# Fitting a minibinder to a YceI-like protein

An arginine sits in a long loop of this target, offering a positive charge at its tip and a greasy stem beneath. The protein is a lipid/polyisoprenoid-binding YceI-like domain-containing protein from Alphaproteobacteria, and its partner here is a 69-residue minibinder. All structures and binding outcomes below are computed, and none has been checked by experiment.

Target: MNIPFGCAALSALVLTTSVASAEPSWIMRANESTLEFVIDIGGATVTGGFSDWTVTTLFDPAQPKTASLRVEIAMASVYVDDPRAQAIGNSTWLAVGNYPIAVFEAEGFDWAPDTGALTVHGGLALRDITQPLTLTGTLKANNGRGEAQITATIPRLRYDIGVGQEAVGTNVQLHGHFVATLQD

Starting binder: MTTVRILDDGRREQINTYDNGITVRMREDPETWEPDITVYLPDDPDEEALEWLRDLVSFAGPENVTIEE

Predicted complex (target, then binder):
């Protein structure tokens, strides 16, 4: 007298609900990773960096052009080793009080696994201004471990950083060392 | 030598002593990030130290820098 409507449908749903594998996610190893920059002040080289930043990436080494990358930088974590640039967080420079987070985003890696050569075309949002930015360097990815050495040139004036500061070089050199491990 | 501390009013204070004899004390507002910088000069600073000071004052903004002699 009961109509058995749920048993067959539930069985069919179980057979058809296999979840496709998500593209692999990687976890950044912060204690093995660095993000540093180099600026020129009056002809002298000044080095700084950021101590709080994260990388979120989906990356299948067999399909690098399907990758996604997001780098978030806590701008309050900026440091410099030169007293001439200690005010780098102020409103003339990084304006950390107004723009506490910088973000780089990209889709797809141009990666040559045999040489490790890597190019990533993306956008950098800094001081609420977004501009194209290309990262270049190397990536080695094997045994669930990825290690990248990245460089980029940041034209600071396109982000209104230090406008009118003629003693400071207009191009900031960015150097990143990224270590990440595959999430299960 | 670099020392860093948080003051009772919440500002971050960083003091750096440099080989040229200049000491820089920066006190930074935690919300605005506008600095209050004091520079202590040695007796008879040389021309290199004065160029260094000029670069610091220009970078930080002269309204944010006090020079003690």
């Amino acid at each position: 007298m009961n109509i058995p409507f749920g048993c067959a449908a539930l069985s069919a749903l179980v057979l058809t609900t296999s979840v496709a594998s998500a593209e692999p996610s990687w976890i950044m190893r912060a204690n093995e990773s660095t993000l540093e920059f180099v600026i020129d002040i009056g002809g002298a080289t000044v080095t700084g960096g950021f101590s709080d930043w994260t990388v979120t990436t989906l990356f299948d080494p067999a399909q690098p052009k399907t990758a996604s990358l997001r780098v978030e930088i806590a701008m309050a974590s900026v440091y410099v080793d030169d007293p001439r640039a200690q005010a780098i967080g102020n409103s003339t420079w990084l304006a950390v009080g107004n723009y506490p987070i910088a973000v780089f985003e990209a889709e797809g890696f141009d990666w040559a696994p045999d040489t490790g050569a890597l190019t990533v075309h993306g956008g950098l949002a800094l001081r609420d201004i977004t501009q194209p930015l290309t990262l270049t360097g190397t990536l080695k990815a094997n045994n669930g471990r990825g290690e990248a050495q990245i460089t980029a040139t940041i034209p600071r004036l396109r982000y209104d950083i230090g406008v009118g500061q003629e003693a400071v070089g207009t191009n900031v050199q960015l150097h990143g060392h990224f270590v990440a491990t595959l999430q299960d | 030598m670099t020392t860093v501390r948080i003051l009772d009013d919440g500002r971050r204070e960083q003091i750096n002593t440099y080989d040229n004899g200049i000491t820089v004390r920066m006190r930074e507002d935690p919300e605005t990030w506008e600095p209050d910088i004091t520079v202590y000069l040695p007796d008879d600073p040389d021309e290199e130290a004065l160029e260094w000071l000029r670069d610091l004052v220009s970078f930080a903004g002269p309204e944010n820098v006090t020079i003690e002699e």

Each step makes one or more swaps in the working design, the best binder so far. Swapped residues always belong to the binder.

## The helix facing the target's Arg84

Step 1 is Val24→Gln/Glu31→Gln/Leu56→Arg. Val24, in a strand, grazes the target's Gln86, Glu31, in a loop, brushes its Gly97, and Leu56, in the helix, rests against its Arg84. The predicted effect is much weaker binding, with no reliable docked arrangement. Placing an arginine beside an arginine could cause repulsion, though the other swaps may contribute.

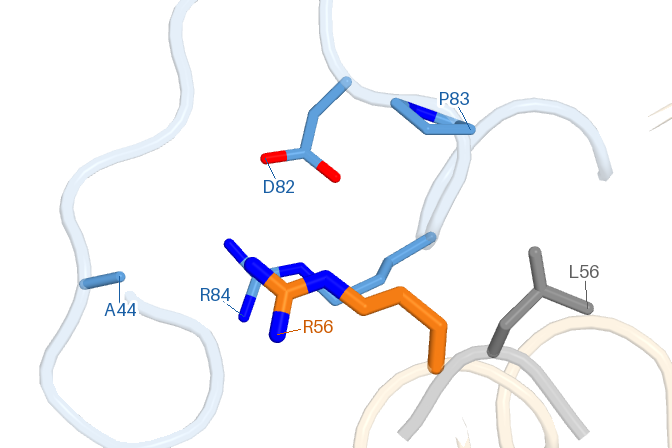
Leu56→Arg overlaid on the earlier pose near the target's Asp82, Pro83 and Arg84, with the old side chain gray, the new one orange and target residues blue. Here and below, any dashes link polar atoms that lie close in one sampled model; the text goes by what most predictions agree on, which may be fewer bonds.

Step 2, Val24→Asn/Leu56→Asp, revisits the residues beside the target's Gln86 and Arg84. The predicted association deteriorates sharply. Asp56 still meets Arg84 but forms no salt bridge, while the target's Ala87 trades the binder's Phe59 for Met26 and Pro35. Leucine may suit the arginine's stem better than an opposite charge does.

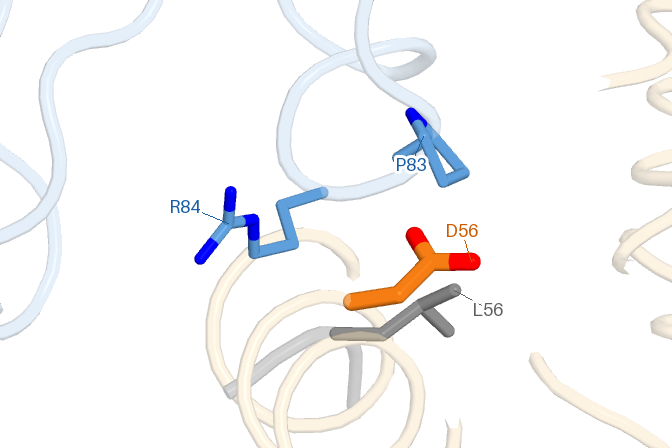
Leu56→Asp beside the target's Pro83 and Arg84.

Step 3 is Glu28→Lys/Leu56→His/Phe59→Met. Glu28 skims the target's Gln86 from a strand, and Leu56 meets Arg84. Phe59, in the helix, nestles among the target's Ile41, Arg84, Ala85, Ala87, Ile88, Trp93 and Val168, with a backbone hydrogen bond to Trp93. Relative to the working design, the trio greatly weakens the modelled association and leaves the placement uncertain. Disturbing neighboring hydrophobic contacts is a plausible cause.

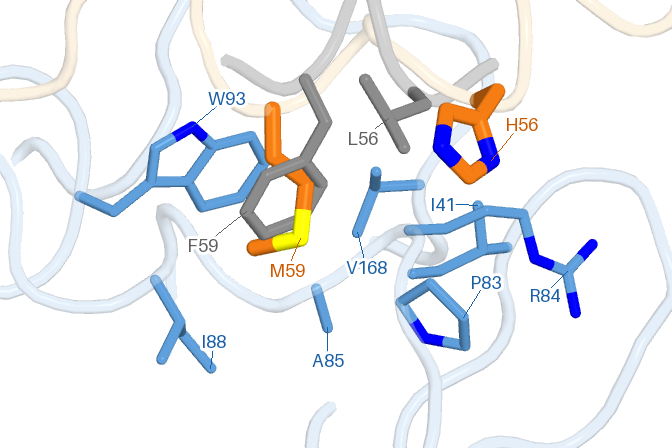
Phe59→Met and Leu56→His with the target's Ile41, Arg84 and Trp93.

Step 4 is Asp55→His. This helix aspartate touches the target's Ile41 and forms a salt bridge with Arg84. Once the swap is in, the binder is predicted to be tighter, and it becomes the working design. His55 keeps Ile41 but lets go of Arg84, and the binder's Ala60 gains a backbone hydrogen bond to the target's Asn90. Holding a charge beside hydrophobic Ile41 may cost more than the salt bridge repays.

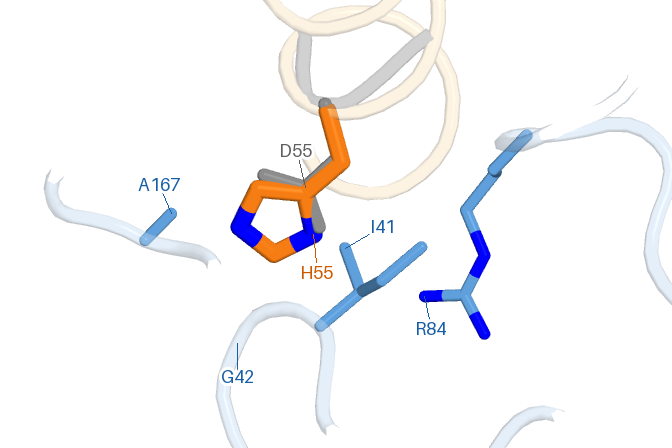
Asp55→His near the target's Ile41, Gly42 and Arg84.

## The Trp93 pocket and its surroundings

Step 5, Phe59→His, changes the ring lodged between the target's Ile41 and Trp93. The expected effect is far weaker binding, and no dependable complex emerges. Histidine is also flat and aromatic, but its polar nitrogens probably sit poorly in such an oily pocket.

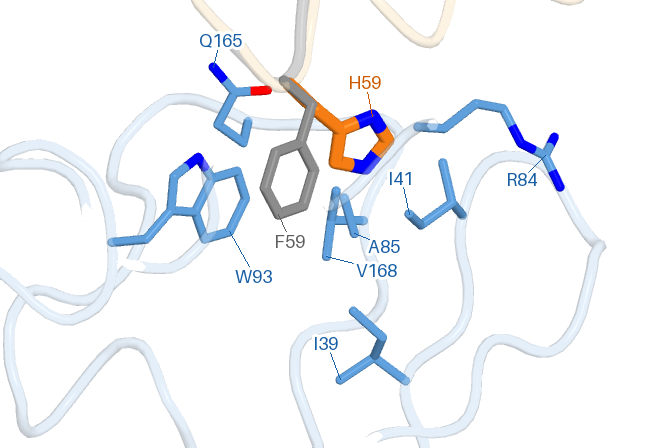
Phe59→His overlaid on the earlier pose among the target's Ile41, Trp93 and Val168.

Step 6 tries Phe59→Val in the same pocket. The computed association falls off steeply. Val59 retains Arg84, Trp93 and the backbone bond, but loses the other pocket walls, even as the binder's His55 picks up the target's Gly42 and Arg84. Valine appears too short to fill the space.

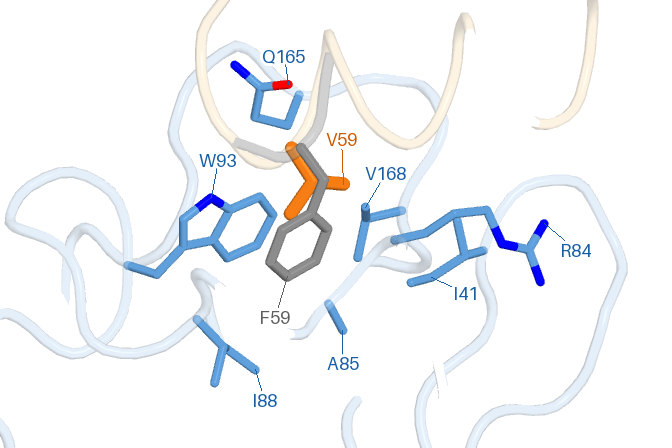
Phe59→Val with the target's Ile41, Arg84, Ile88 and Trp93.

Step 7, Glu34→Ile, replaces a strand residue that hydrogen bonds to the target's Ser91. The swap markedly weakens the predicted association, leaving no credible binding geometry. Isoleucine cannot make that side-chain bond, but without a structure it is unclear whether this or its branched shape is responsible.

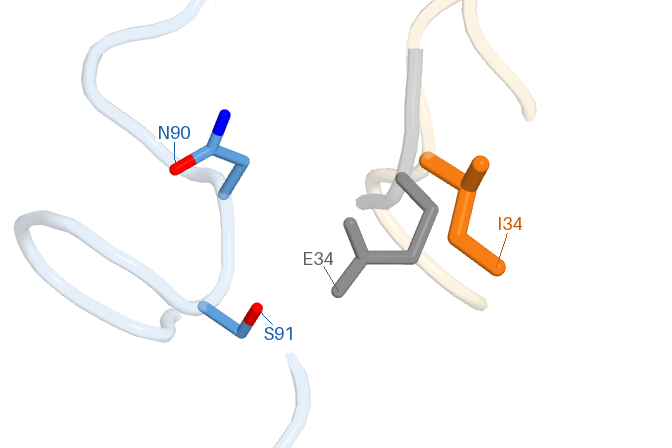
Glu34→Ile near the target's Asn90 and Ser91.

Step 8, Phe59→Leu/Ala60→Phe, alters the pocket residue and its helix neighbor, whose backbone bonds to the target's Asn90. The binder is expected to be much weaker, and its position is unresolved. A bulky ring in place of alanine may crowd the fit.

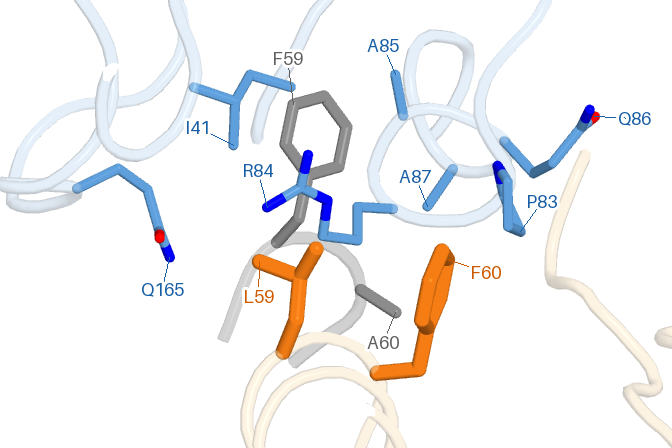
Phe59→Leu and Ala60→Phe near the target's Ile41, Arg84 and Ala87.

Step 9 is His55→Val/Phe59→Leu/Asn64→Thr. His55 leans on the target's Ile41, Phe59 fills the pocket, and Asn64, in a loop, just reaches Asn90. Predicted binding is neither stronger nor weaker, so the working design stays. Val55 meets Arg84, Thr64 has no lasting contact, and Leu59 holds Ile41, Arg84, Ala85 and Trp93, backbone bond included. Leucine can apparently serve here, which casts suspicion on Phe60 in step 8.

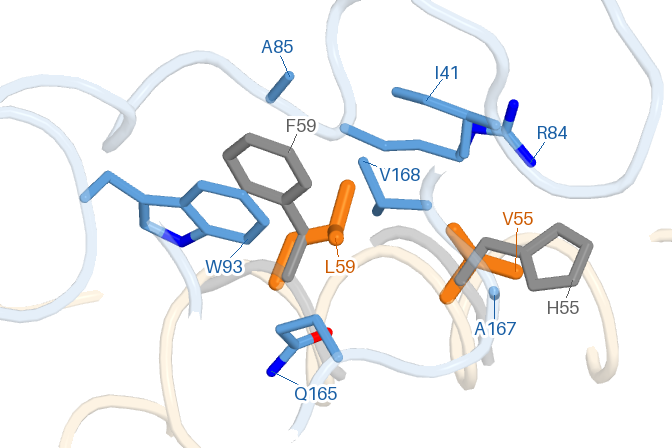
Phe59→Leu and His55→Val with the target's Ile41, Arg84 and Trp93.

Step 10 is Pro35→Lys/Trp52→Asp/Ala60→His. Pro35 lightly touches the target's Ala87 and Asn90 from a strand, Trp52 covers Pro83 and Arg84 from the helix, and Ala60 bonds to Asn90. The modelled association deteriorates badly, with no settled docking. Losing tryptophan's broad face could be costly, as could added bulk at 60.

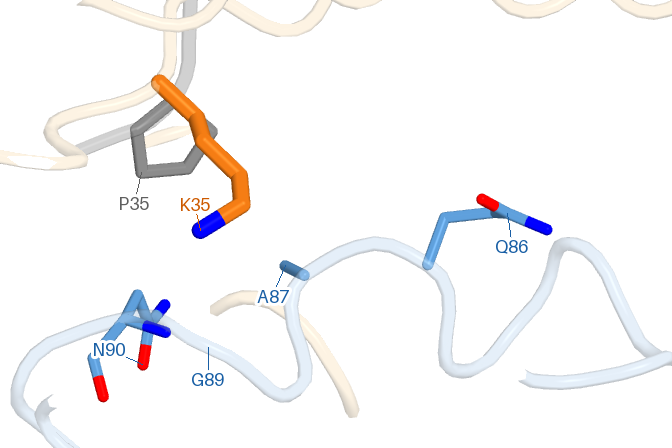
Pro35→Lys overlaid on the earlier pose beside the target's Gln86, Ala87 and Asn90.

Step 11, Trp52→Gln/Phe59→Ile, replaces both the cover over the target's Pro83 and the ring beside its Trp93. The pair severely weakens the predicted association, and the binder finds no convincing seat. Glutamine offers less nonpolar surface, and isoleucine branches near the backbone as valine does, so either might be responsible.

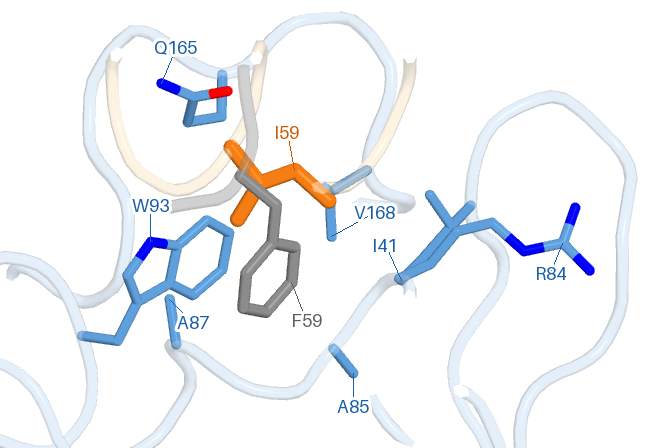
Phe59→Ile among the target's Ile41, Ala85 and Trp93.

## The Val96 patch and the helix flank

Step 12 is Trp33→Met. This strand tryptophan lies across the target's Ala76, Gly89 and Val96. The predicted result is a much weaker binder. Met33 keeps Gly89 and Val96 but misses Ala76, while the binder's Glu34 gains contact with Asn90. A flexible chain probably covers this patch less well than a flat ring.

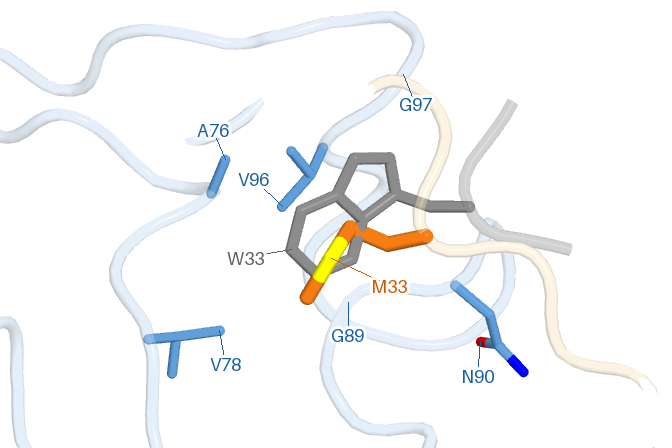
Trp33→Met with the target's Ala76, Gly89 and Val96.

Step 13, His55→Ala, trims the side chain next to the target's Ile41. The predicted effect on binding is close to none, and His55 stays. Ala55 only brushes Arg84, and Ala60's bond to Asn90 disappears. Step 4's gain may therefore owe more to removing aspartate than to adding histidine.

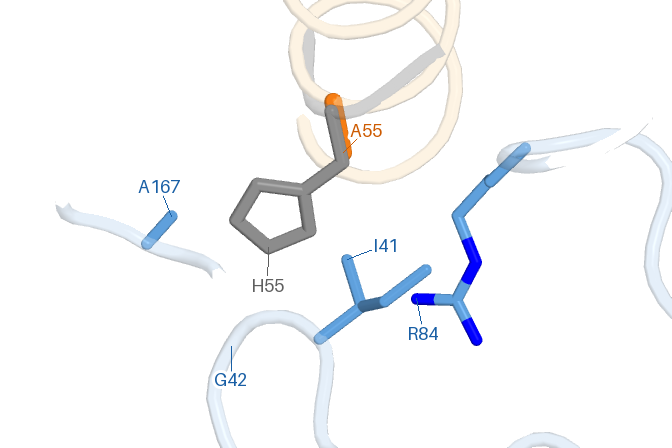
His55→Ala near the target's Ile41 and Arg84.

Step 14, Trp33→Phe/Leu56→Phe, changes the residues against the target's Val96 patch and Arg84. The predicted association worsens drastically, yielding no trustworthy complex. One side chain shrinks while the other grows, and this step alone cannot separate their effects.

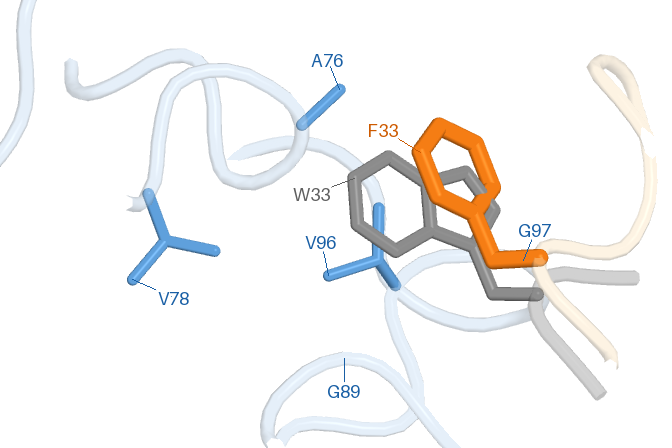
Trp33→Phe near the target's Ala76, Gly89 and Val96.

Step 15 is Glu34→Gly/Leu56→Phe, at the contacts with the target's Ser91 and Arg84. Compared with the working design, computed binding is far weaker, and the docking is again uncertain. Phe56 recurs and may be too bulky, although glycine could also loosen the strand.

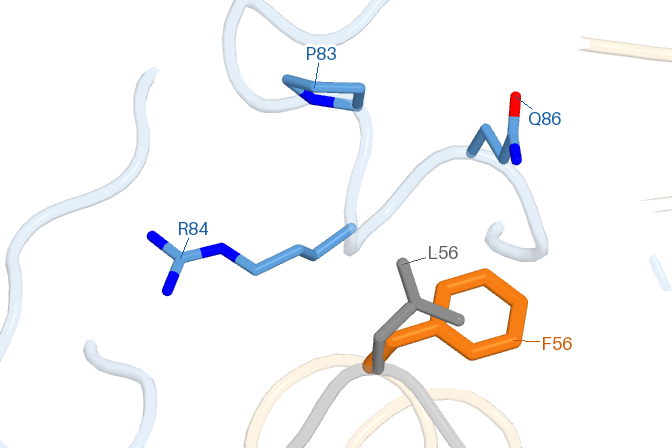
Leu56→Phe beside the target's Pro83, Arg84 and Gln86.

## The sheet facing the target's Gln86

Step 16, Glu28→Gln/Pro35→Asn, changes strand residues that skim the target's Gln86 and its Ala87 and Asn90, respectively. The binder is predicted to become tighter, and both swaps enter the working design. Gln28 makes no persistent contact, Asn35 settles against Ala87, and Ala60's bond to Asn90 is lost. The closer fit at Ala87 may help, but neither swap is tested alone.

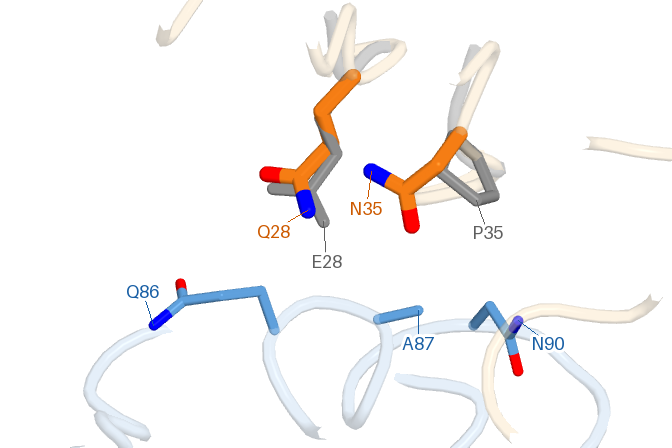
Pro35→Asn and Glu28→Gln near the target's Gln86, Ala87 and Asn90.

Step 17 is Trp33→Phe/Thr38→Leu. Trp33 spans the Val96 patch, while Thr38, on the same strand, has no stable contact with the target. Binding is expected to stay about the same, and neither swap is kept. Leu38 remains out of contact, and Phe33 reaches Ala76, Gly89 and Val96 alike. A smaller ring seems sufficient, pointing to Phe56 as the trouble in step 14.

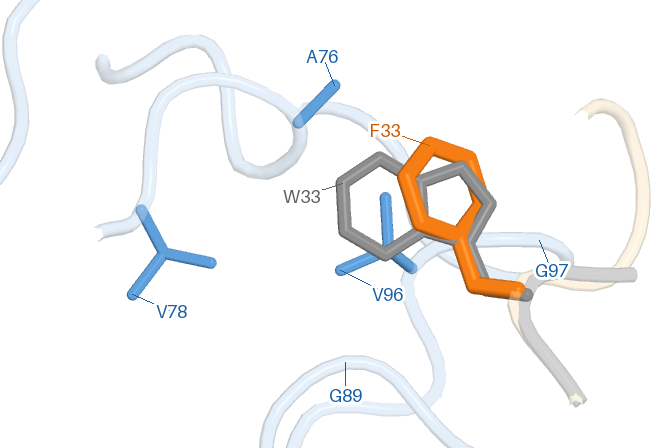
Trp33→Phe against the target's Ala76, Gly89 and Val96.

Step 18 is Tyr18→Met/Met26→Phe/Glu34→Leu, all in strands. The old residues meet the target's Pro83, Gln86 and Ser91, respectively. The predicted association improves, and all three swaps are kept. Met18 stays on Pro83, Phe26 spans Pro83 and Gln86, and Leu34 has no steady partner. The binder's Gln14 now hydrogen bonds to Gln86, and its Asn16 touches Pro83. Fuller coverage of this loop may explain the gain, though no single swap can be credited. The Ser91 bonds are dispensable here, so step 7 remains unexplained.

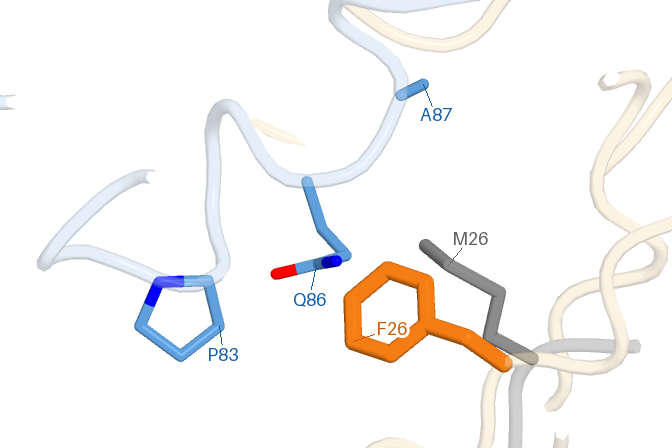
Met26→Phe with the target's Pro83, Gln86 and Ala87.

## What this target wants

The best design carries Tyr18→Met/Met26→Phe/Glu28→Gln/Glu34→Leu/Pro35→Asn/Asp55→His. Its interface is modelled with confidence, and its predicted binding is far better than the starting binder's.

Final binder: MTTVRILDDGRREQINTMDNGITVRFRQDPETWLNDITVYLPDDPDEEALEWLRHLVSFAGPENVTIEE

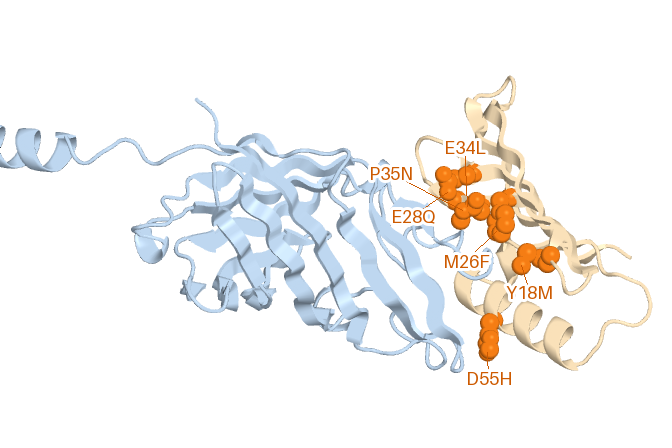
The final complex, with the target pale blue, the binder pale orange and side chains that differ from the start shown as orange spheres.

The predictions favor a large hydrophobic residue at binder position 59, in the pocket by the target's Ile41 and Trp93. Phenylalanine fits and leucine passes in one combination, whereas histidine and valine fare poorly. Position 33 favors an aromatic ring over methionine for spanning the target's Ala76, Gly89 and Val96.

Around the target's Arg84, the models favor keeping Trp52 and Leu56 and leaving Ala60 small, although these only ever change alongside other swaps. Position 55 does better uncharged than as aspartate. In the final model, His55 hydrogen bonds to Arg84, Trp52 to the target's Asp82, and Ser58, never varied, to its Gln165.

On the sheet, the favored combination has Met18 and Phe26 covering the target's Pro83, with Gln14 bonding to Gln86. The predictions argue against isoleucine at 34, against polar or undersized residues in the pocket, and against assuming that Arg84 needs an acidic partner.